Q: What is the target, and where is its site?

A: It is a helix-turn-helix domain-containing protein, possibly one domain of a larger chain. The site spans a helical surface and nearby strands joined by a loop. All structures and effects on binding described here come from computational predictions, not measurements.

Q: The target sequence is: MPTQIITTDDLREFKLELFEELKDLIKNPVPNKQKKYLKSAEVLEMLQISPGTLQNLRINGTLPYSKIGGVILYDAEEINQVLLENRIDNSI

The starting binder, a nanobody, is: QVQLQESGGGLVQAGGSLRLSCVASGRTVELEESVWFRQAPGKERKFVAAIEDGGSFLAESVKGRFTISRDNAKNTVHLQMNSLKPEDTAVYYCHSDLESGGGGYWGKGTQVTVSS

Predicted complex (target, then binder):
Amino acid sequence: MPTQIITTDDLREFKLELFEELKDLIKNPVPNKQKKYLKSAEVLEMLQISPGTLQNLRINGTLPYSKIGGVILYDAEEINQVLLENRIDNSI
Amino acid sequence: QVQLQESGGGLVQAGGSLRLSCVASGRTVELEESVWFRQAPGKERKFVAAIEDGGSFLAESVKGRFTISRDNAKNTVHLQMNSLKPEDTAVYYCHSDLESGGGGYWGKGTQVTVSS
């Protein structure tokens, strides 16, 4: 049974810290939800991949995305799921 | 029917410049995000540049030489290619997702040939 998992808790904690800092700048209490969508630059940093790799993953259907008015957004949970589904466990 | 059309390719000497254009036709949709790829004969299609709201991205091999831009007034995306090299020779394709939640569309490609 595989026990090595990239924990979403570590990513969640980092996101909460950023949210705390953004609250000092944002006076609107409307957004109660944690940020779960990432822009392309955030995905590049998260995955440490090239822009070309990200665009290929998006276009070939490996990495799901949403598009709103020319803004491309990636669901952080779906990214993590894709990583889990494409994990290679090579036992020789 | 939604179609993307590339134009601006051709034959140019090394060190020269070309400006590629990508235009959507067949529906009332703005080109808000687009990606340029290129494919040399017998090779895989490679990323060149992308533009979306929030920024643009360039392949490392073309940084400082290529610029991607969008002309909202003409609903056109451009790839300005300067200081062209023979290794830039390829068919250049644009890709854009013109529908919310849909798949993307590819253009037919435009040939760029850089002679030494």
């Amino acid at each position: 049974m595989p026990t090595q998992i990239i924990t979403t808790d570590d990513l969640r904690e980092f996101k909460l810290e950023l949210f705390e800092e953004l609250k000092d700048l944002i006076k609107n209490p409307v957004p109660n939800k944690q940020k779960k969508y990432l822009k392309s630059a955030e995905v590049l940093e998260m995955l440490q991949i090239s822009p070309g790799t990200l665009q290929n993953l998006r276009i070939n259907g490996t990495l799901p995305y949403s598009k709103i008015g020319g803004v491309i957004l990636y669901d952080a949970e779906e990214i993590n799921q894709v990583l889990l589904e494409n994990r290679i466990d090579n036992s020789i | 029917q939604v179609q993307l059309q590339e134009s601006g390719g051709g034959l140019v000497q090394a060190g020269g410049s070309l400006r590629l254009s990508c235009v959507a036709s067949g529906r009332t949709v703005e080109l808000e995000e687009s990606v340029w790829f290129r494919q040399a004969p017998g090779k895989e299609r490679k990323f060149v540049a992308a533009i979306e709201d929030g920024g643009s991205f360039l392949a490392e091999s073309v940084k400082g030489r290529f610029t991607i831009s969008r002309d909202n007034a003409k609903n056109t995306v451009h790839l300005q290619m300067n200081s062209l090299k023979p290794e830039d020779t390829a068919v250049y394709y644009c890709h854009s997702d013109l529908e919310s939640g849909g798949g993307g569309y590819w253009g037919k490609g435009t040939q760029v040939t850089v002679s030494s």

How do they meet?

A: Numbering runs sequentially along each chain, without an antibody scheme. The binder's Val35, Phe37, Phe47, Ala50, Phe57 and His95 cover the target's helices, and its Glu52 hydrogen-bonds to the target's Ser40. Binder residues Glu32, Glu33, Asp53 and Asp97 lie along the target's strands and loop. This design is the first incumbent, the running best against which each variant is compared.

Q: Binder Glu33 in CDR1 forms a salt bridge with target Arg58 and touches Ile72, while binder Phe57 in CDR2 rests on target Ser40, Leu44 and Pro51. What about tyrosine in place of Glu33 and glycine in place of Phe57?

A: The variant is predicted to bind far worse, with no reliable pose. Losing a charge pair or losing the ring's packing could each be responsible.

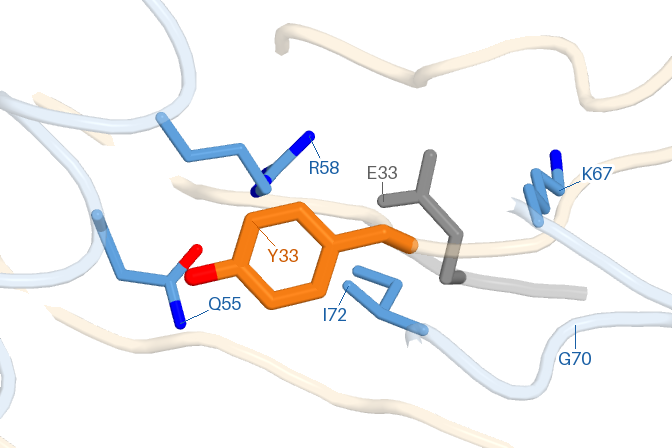
Tyrosine in place of Glu33, overlaid on the incumbent's pose near target Arg58 and Ile72, with the old side chain gray, the new one orange and target residues blue. Dashes in these pictures mark polar contacts in a single prediction; the text goes by what most predictions agree on, which may be fewer bonds.

Q: What about aspartate in place of Glu33, with arginine in place of Gly102, a CDR3 residue that grazes target Tyr65?

A: The pair is predicted to strengthen binding, and this variant becomes the incumbent. Asp33 still touches target Ile72 but pairs with Lys67 instead of Arg58, while binder Arg102 finds no lasting contact. A shorter side chain may suit position 33, though neither change can be credited alone.

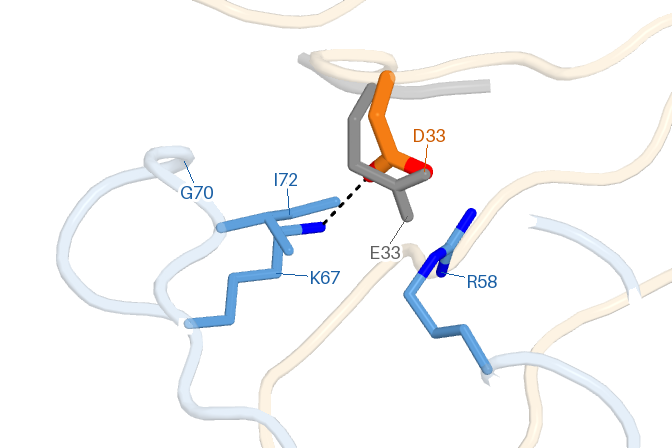
Aspartate in place of Glu33, with target Arg58, Lys67 and Ile72.

Q: Binder His95 in CDR3 leans on target Ile59. How does lysine in place of His95 fare?

A: It is predicted to weaken binding greatly, and the model cannot place the binder with confidence. A flexible, charged chain is probably a poor neighbour for a hydrophobic isoleucine.

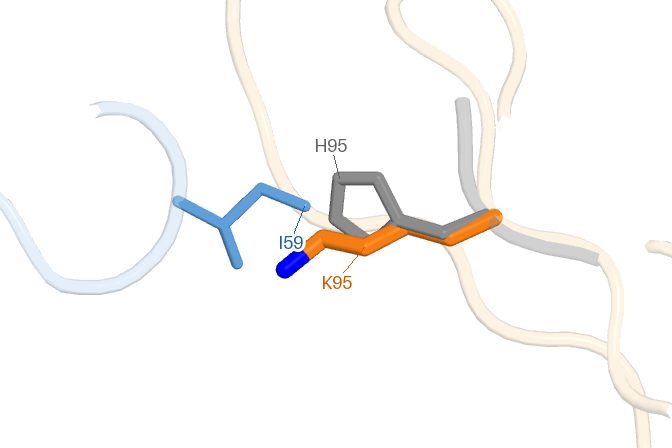
Lysine in place of His95, overlaid on the incumbent's pose beside target Ile59.

Q: Binder Asp33 now pairs with target Lys67 and touches Ile72. What does asparagine in place of Asp33 do?

A: This variant is predicted to bind far better and takes over as incumbent, keeping Arg102. Asn33 stays against target Ile72 and hydrogen-bonds to the backbone of Gly70. The binder's Glu32 gives up its own bond to that backbone and forms a salt bridge with target Lys67, as does Asp97, which leaves Arg58. Binder Leu98 gains a backbone hydrogen bond to Lys67, while Glu52 loses touch with Ile72. Unlike a carboxylate, an amide can donate a hydrogen bond, and removing the charge may also free the lysine for the neighbouring acids.

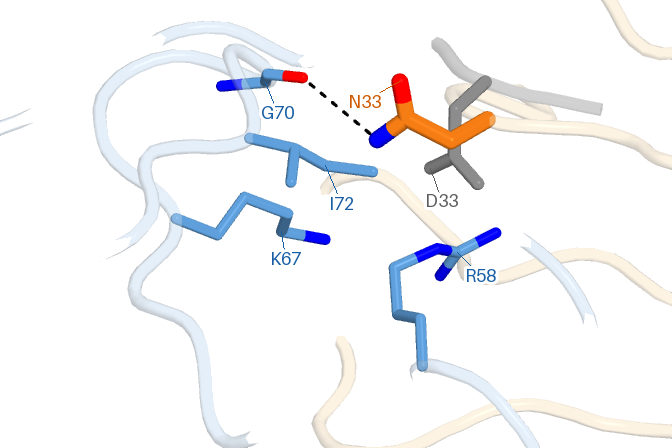
Asparagine in place of Asp33, with target Lys67, Gly70 and Ile72.

Q: And valine in place of Leu98, whose backbone bonds to target Lys67?

A: Predicted binding is essentially unchanged, so the incumbent keeps leucine. Val98 makes the same bond, which presumably depends little on the side chain.

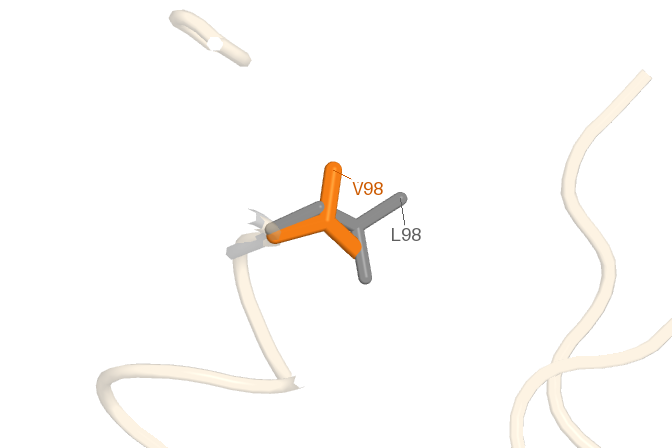
Valine in place of Leu98, with no target residue near enough to be drawn.

Q: Binder Asn33 meets target Gly70 and Ile72, and binder Glu52 in CDR2 hydrogen-bonds to target Ser40 and Gln55. What about phenylalanine in place of Asn33 and aspartate in place of Glu52?

A: Together they are predicted to weaken binding sharply, leaving no dependable pose. The ring cannot reproduce the amide's hydrogen bond, and the shorter acid may fall short of its partners. Either could explain the loss.

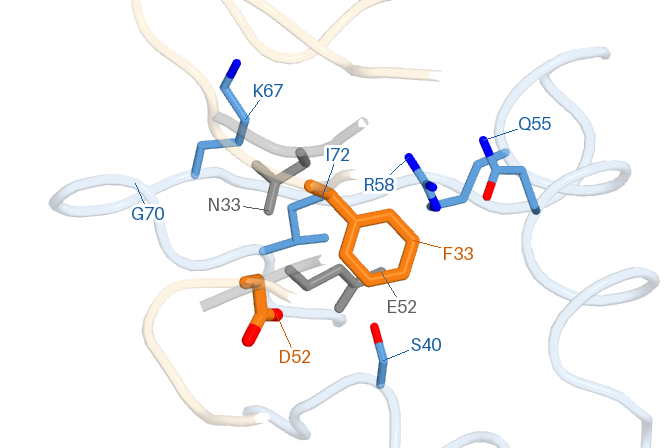
Phenylalanine in place of Asn33 and aspartate in place of Glu52, with target Ser40, Gln55, Gly70 and Ile72.

Q: What about methionine in place of Glu52, on its own?

A: The variant is predicted to bind much worse, and its placement is uncertain. Methionine has similar reach but hydrogen-bonds poorly, which suggests that target Ser40 and Gln55 need a polar partner.

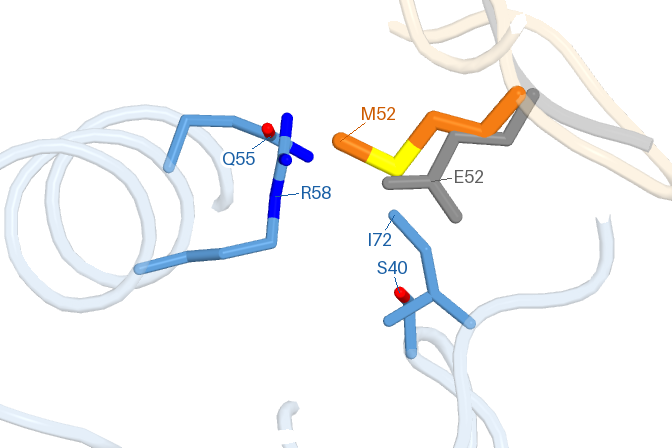
Methionine in place of Glu52, overlaid on the incumbent's pose near target Ser40 and Gln55.

Q: Binder Phe57 covers target Ser40, Leu44 and Pro51, and Leu98 bonds through its backbone to target Lys67. How about isoleucine in place of Phe57 and lysine in place of Leu98?

A: This variant is predicted to bind far worse. Lys98 keeps the backbone bond, but Ile57 reaches only target Pro51, and the pose shifts. Binder Glu32 loses Lys67, Val35 loses Gln55 and Phe47 loses Pro51, while Glu52 gains Ile72 and Asp97 pairs with Arg58. Reduced packing is a plausible cause, although the added positive charge may contribute.

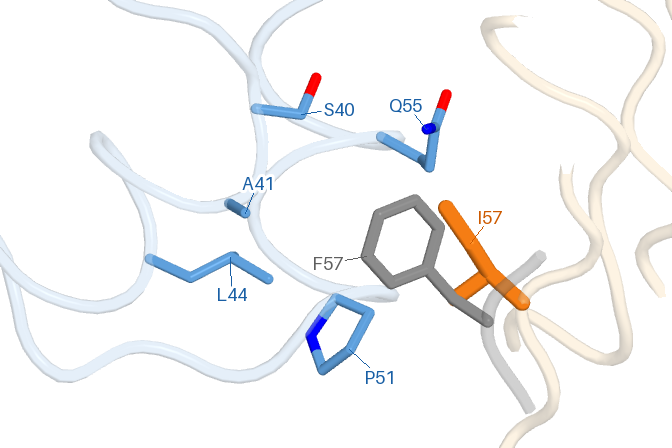
Isoleucine in place of Phe57, with target Ser40, Leu44 and Pro51.

Q: Binder Asp97 in CDR3 forms a salt bridge with target Lys67. What about tryptophan in place of Asp97, with leucine in place of Phe57?

A: The combination is predicted to weaken binding severely, and no convincing pose emerges. Tryptophan cannot form the salt bridge and leucine lacks the flat ring, so both are suspects.

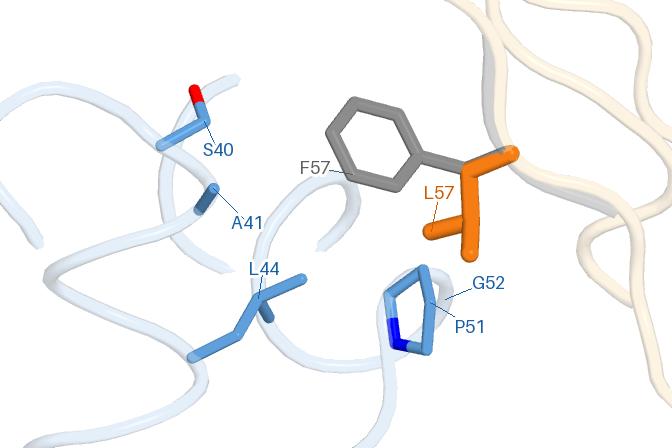
Leucine in place of Phe57, overlaid on the incumbent's pose near target Ser40, Leu44 and Pro51.

Q: And tryptophan in place of Asp97 with glutamate in place of Leu98, both positions that contact target Lys67?

A: Even with Phe57 intact, the variant is predicted to bind far worse and has no reliable pose. An acid next door apparently cannot stand in for Asp97, though it may also do harm of its own.

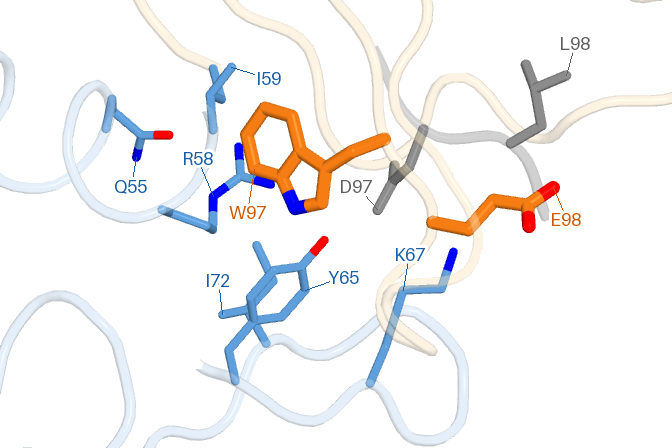
Tryptophan in place of Asp97 and glutamate in place of Leu98, overlaid on the incumbent's pose near target Arg58, Tyr65 and Lys67.

Q: What does arginine in place of Phe57 do by itself, against target Ser40, Leu44 and Pro51?

A: This single change is predicted to weaken binding greatly, with the pose left unresolved. That largely nonpolar patch probably offers little to offset the cost of burying a charge.

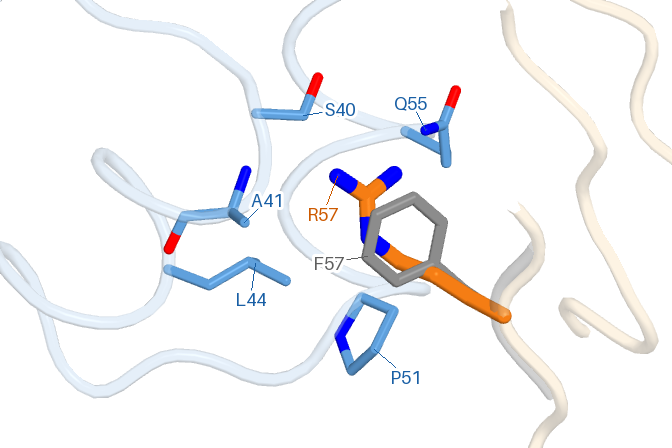
Arginine in place of Phe57, overlaid on the incumbent's pose near target Ser40, Leu44 and Pro51.

Q: Binder Glu32 in CDR1 pairs with target Lys67. What about isoleucine in place of Glu32?

A: It is predicted to bind worse, though the drop is less severe. Ile32 lies against target Lys67 and Gly70. Binder Asn33 trades the Gly70 backbone for Arg58, Asp97 picks up Arg58 and Tyr65, Val35 loses Ile59, and Glu52 loses its bond to Gln55. The new contacts seem not to repay the lost salt bridge and hydrogen bonds.

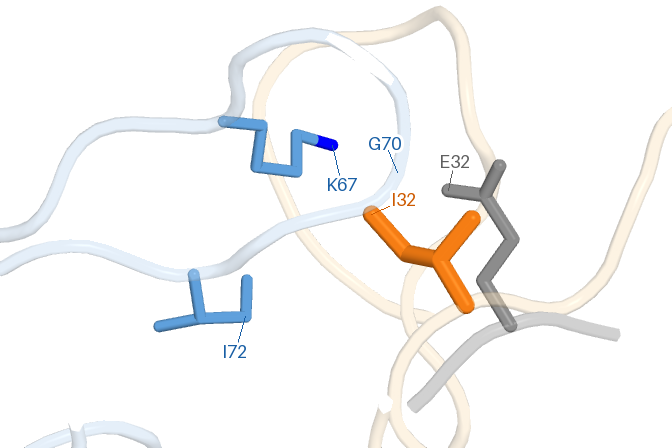
Isoleucine in place of Glu32, with target Lys67, Gly70 and Ile72.

Q: How does tyrosine in place of Phe57 fare with methionine in place of Glu52, the positions flanking target Ser40?

A: The variant is predicted to bind much worse, without a trustworthy pose. Methionine already does that alone, so this says little about tyrosine.

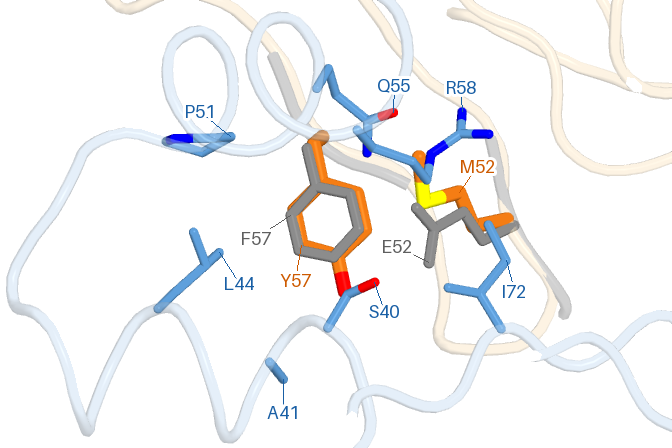
Methionine in place of Glu52 and tyrosine in place of Phe57, overlaid on the incumbent's pose near target Ser40, Pro51 and Gln55.

Q: What about asparagine in place of Asp97, the partner of target Lys67?

A: That is predicted to weaken binding sharply, and the binder has no settled placement. Since the shape is nearly the same, the negative charge probably matters here. The very swap favored at position 33 is costly at 97.

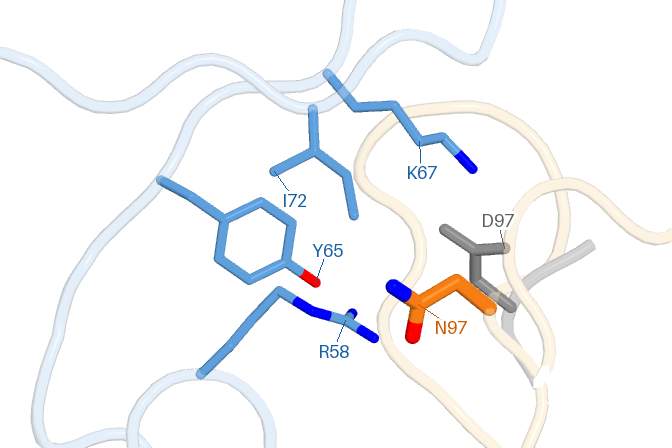
Asparagine in place of Asp97, overlaid on the incumbent's pose near target Arg58, Tyr65 and Lys67.

Q: Binder Asp53 in CDR2 touches target Val71. What about glutamate in place of Asp53, with lysine in place of Asp97?

A: This variant is predicted to bind far worse, with no credible pose. Lys97 would face the like charge of target Lys67, which could suffice, so the effect of Glu53 remains unknown.

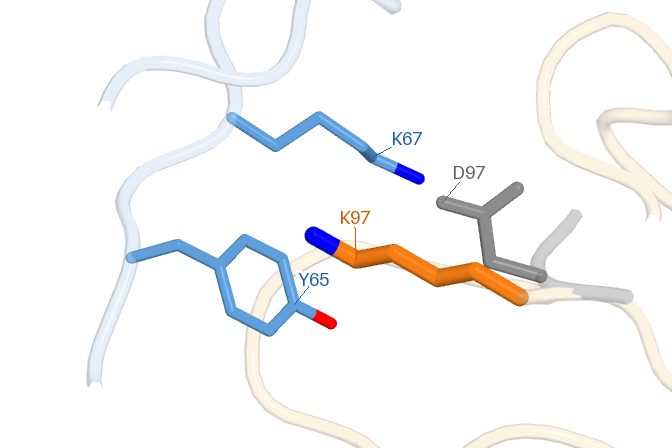
Lysine in place of Asp97, overlaid on the incumbent's pose near target Tyr65 and Lys67.

Q: And aspartate in place of Glu52 with alanine in place of Asp97, where the binder meets target Ser40, Gln55 and Lys67?

A: The pair is predicted to weaken binding greatly, and the pose is again uncertain. Losing the charge at 97 may be enough, leaving open whether a shorter acid could serve at 52.

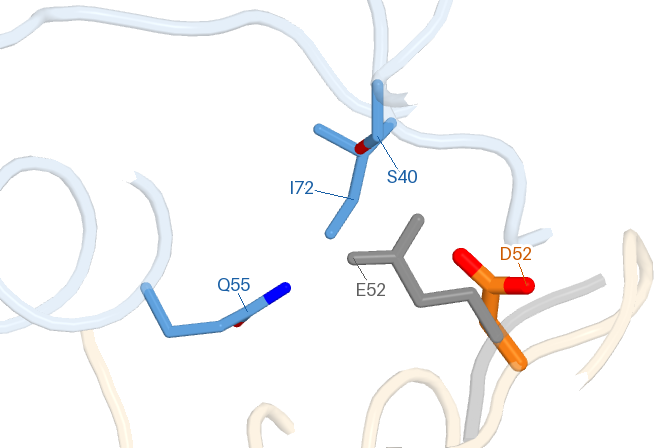
Aspartate in place of Glu52, overlaid on the incumbent's pose near target Ser40, Gln55 and Ile72.

Q: What about tryptophan in place of His95, beside target Ile59?

A: It is predicted to bind much worse. The pose shifts, Trp95 lands on target Pro51, and binder Val35 loses Gln55. The larger ring probably does not fit where histidine sits.

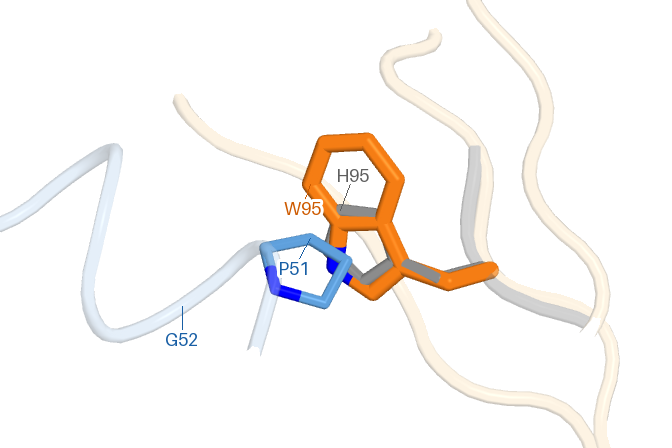
Tryptophan in place of His95 near target Pro51 and Gly52, with the old binder overlaid on the new pose.

Q: Binder Val35 in CDR1 touches target Gln55 and Ile59. What about tryptophan in place of Val35 and tryptophan in place of Leu98, the backbone partner of target Lys67?

A: These changes are predicted to weaken binding severely. Trp35 hydrogen-bonds to target Gln55 and presses on it and Ile72, while Trp98 only brushes Lys67. Binder Glu32 gains Gly70, and Glu52 and Asp53 form salt bridges with Arg58 and Lys39 respectively. However, binder Ala50 and Glu52 lose Gln55, and His95 loses Ile59. Bulk at either position may disturb the close fit.

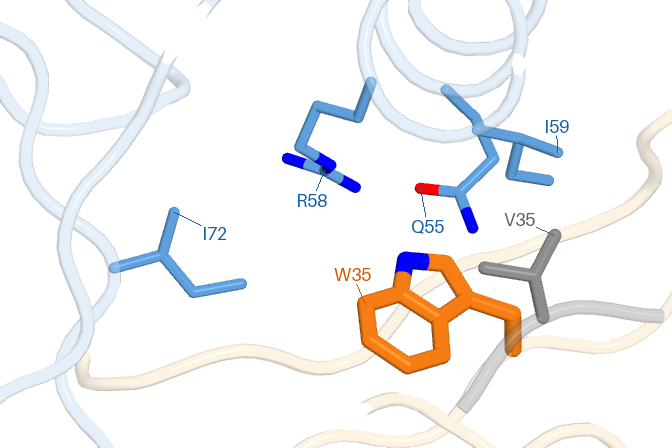
Tryptophan in place of Val35, with target Gln55, Ile59 and Ile72.

Q: Which design is best overall?

A: The incumbent with asparagine in place of Glu33 and arginine in place of Gly102. It is predicted to bind far better than the start, with moderate confidence in its interface.

Its sequence is: QVQLQESGGGLVQAGGSLRLSCVASGRTVELENSVWFRQAPGKERKFVAAIEDGGSFLAESVKGRFTISRDNAKNTVHLQMNSLKPEDTAVYYCHSDLESGRGGYWGKGTQVTVSS

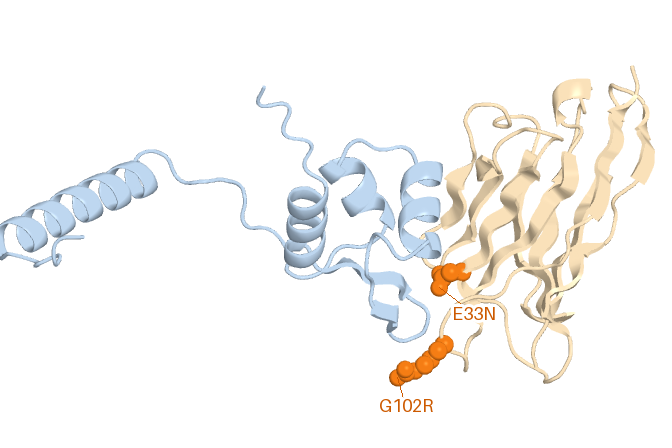
The final complex, with the target pale blue, the binder pale orange and side chains that differ from the start as orange spheres.

Q: What does this target want from a binder?

A: The predictions favor acids at binder positions 32 and especially 97, facing target Lys67, with a small neutral amide at 33 bonding to the Gly70 backbone. On the helices they favor the binder's Glu52 for target Ser40 and Gln55, Phe57 over Leu44 and Pro51, and His95 against Ile59. Binder Val35, Phe37, Phe47 and Ala50 complete that packing, though none is varied alone. Position 98 contributes through its backbone and accepts leucine or valine, while Arg102 has no clear role.

They argue against removing the charge at 32 or 97, a nonpolar residue at 52, a positive charge at 57 or 95, and a bulky ring at 95. Large rings at 33 and 35 and smaller side chains at 57 also look unfavorable, but only on the evidence of paired changes.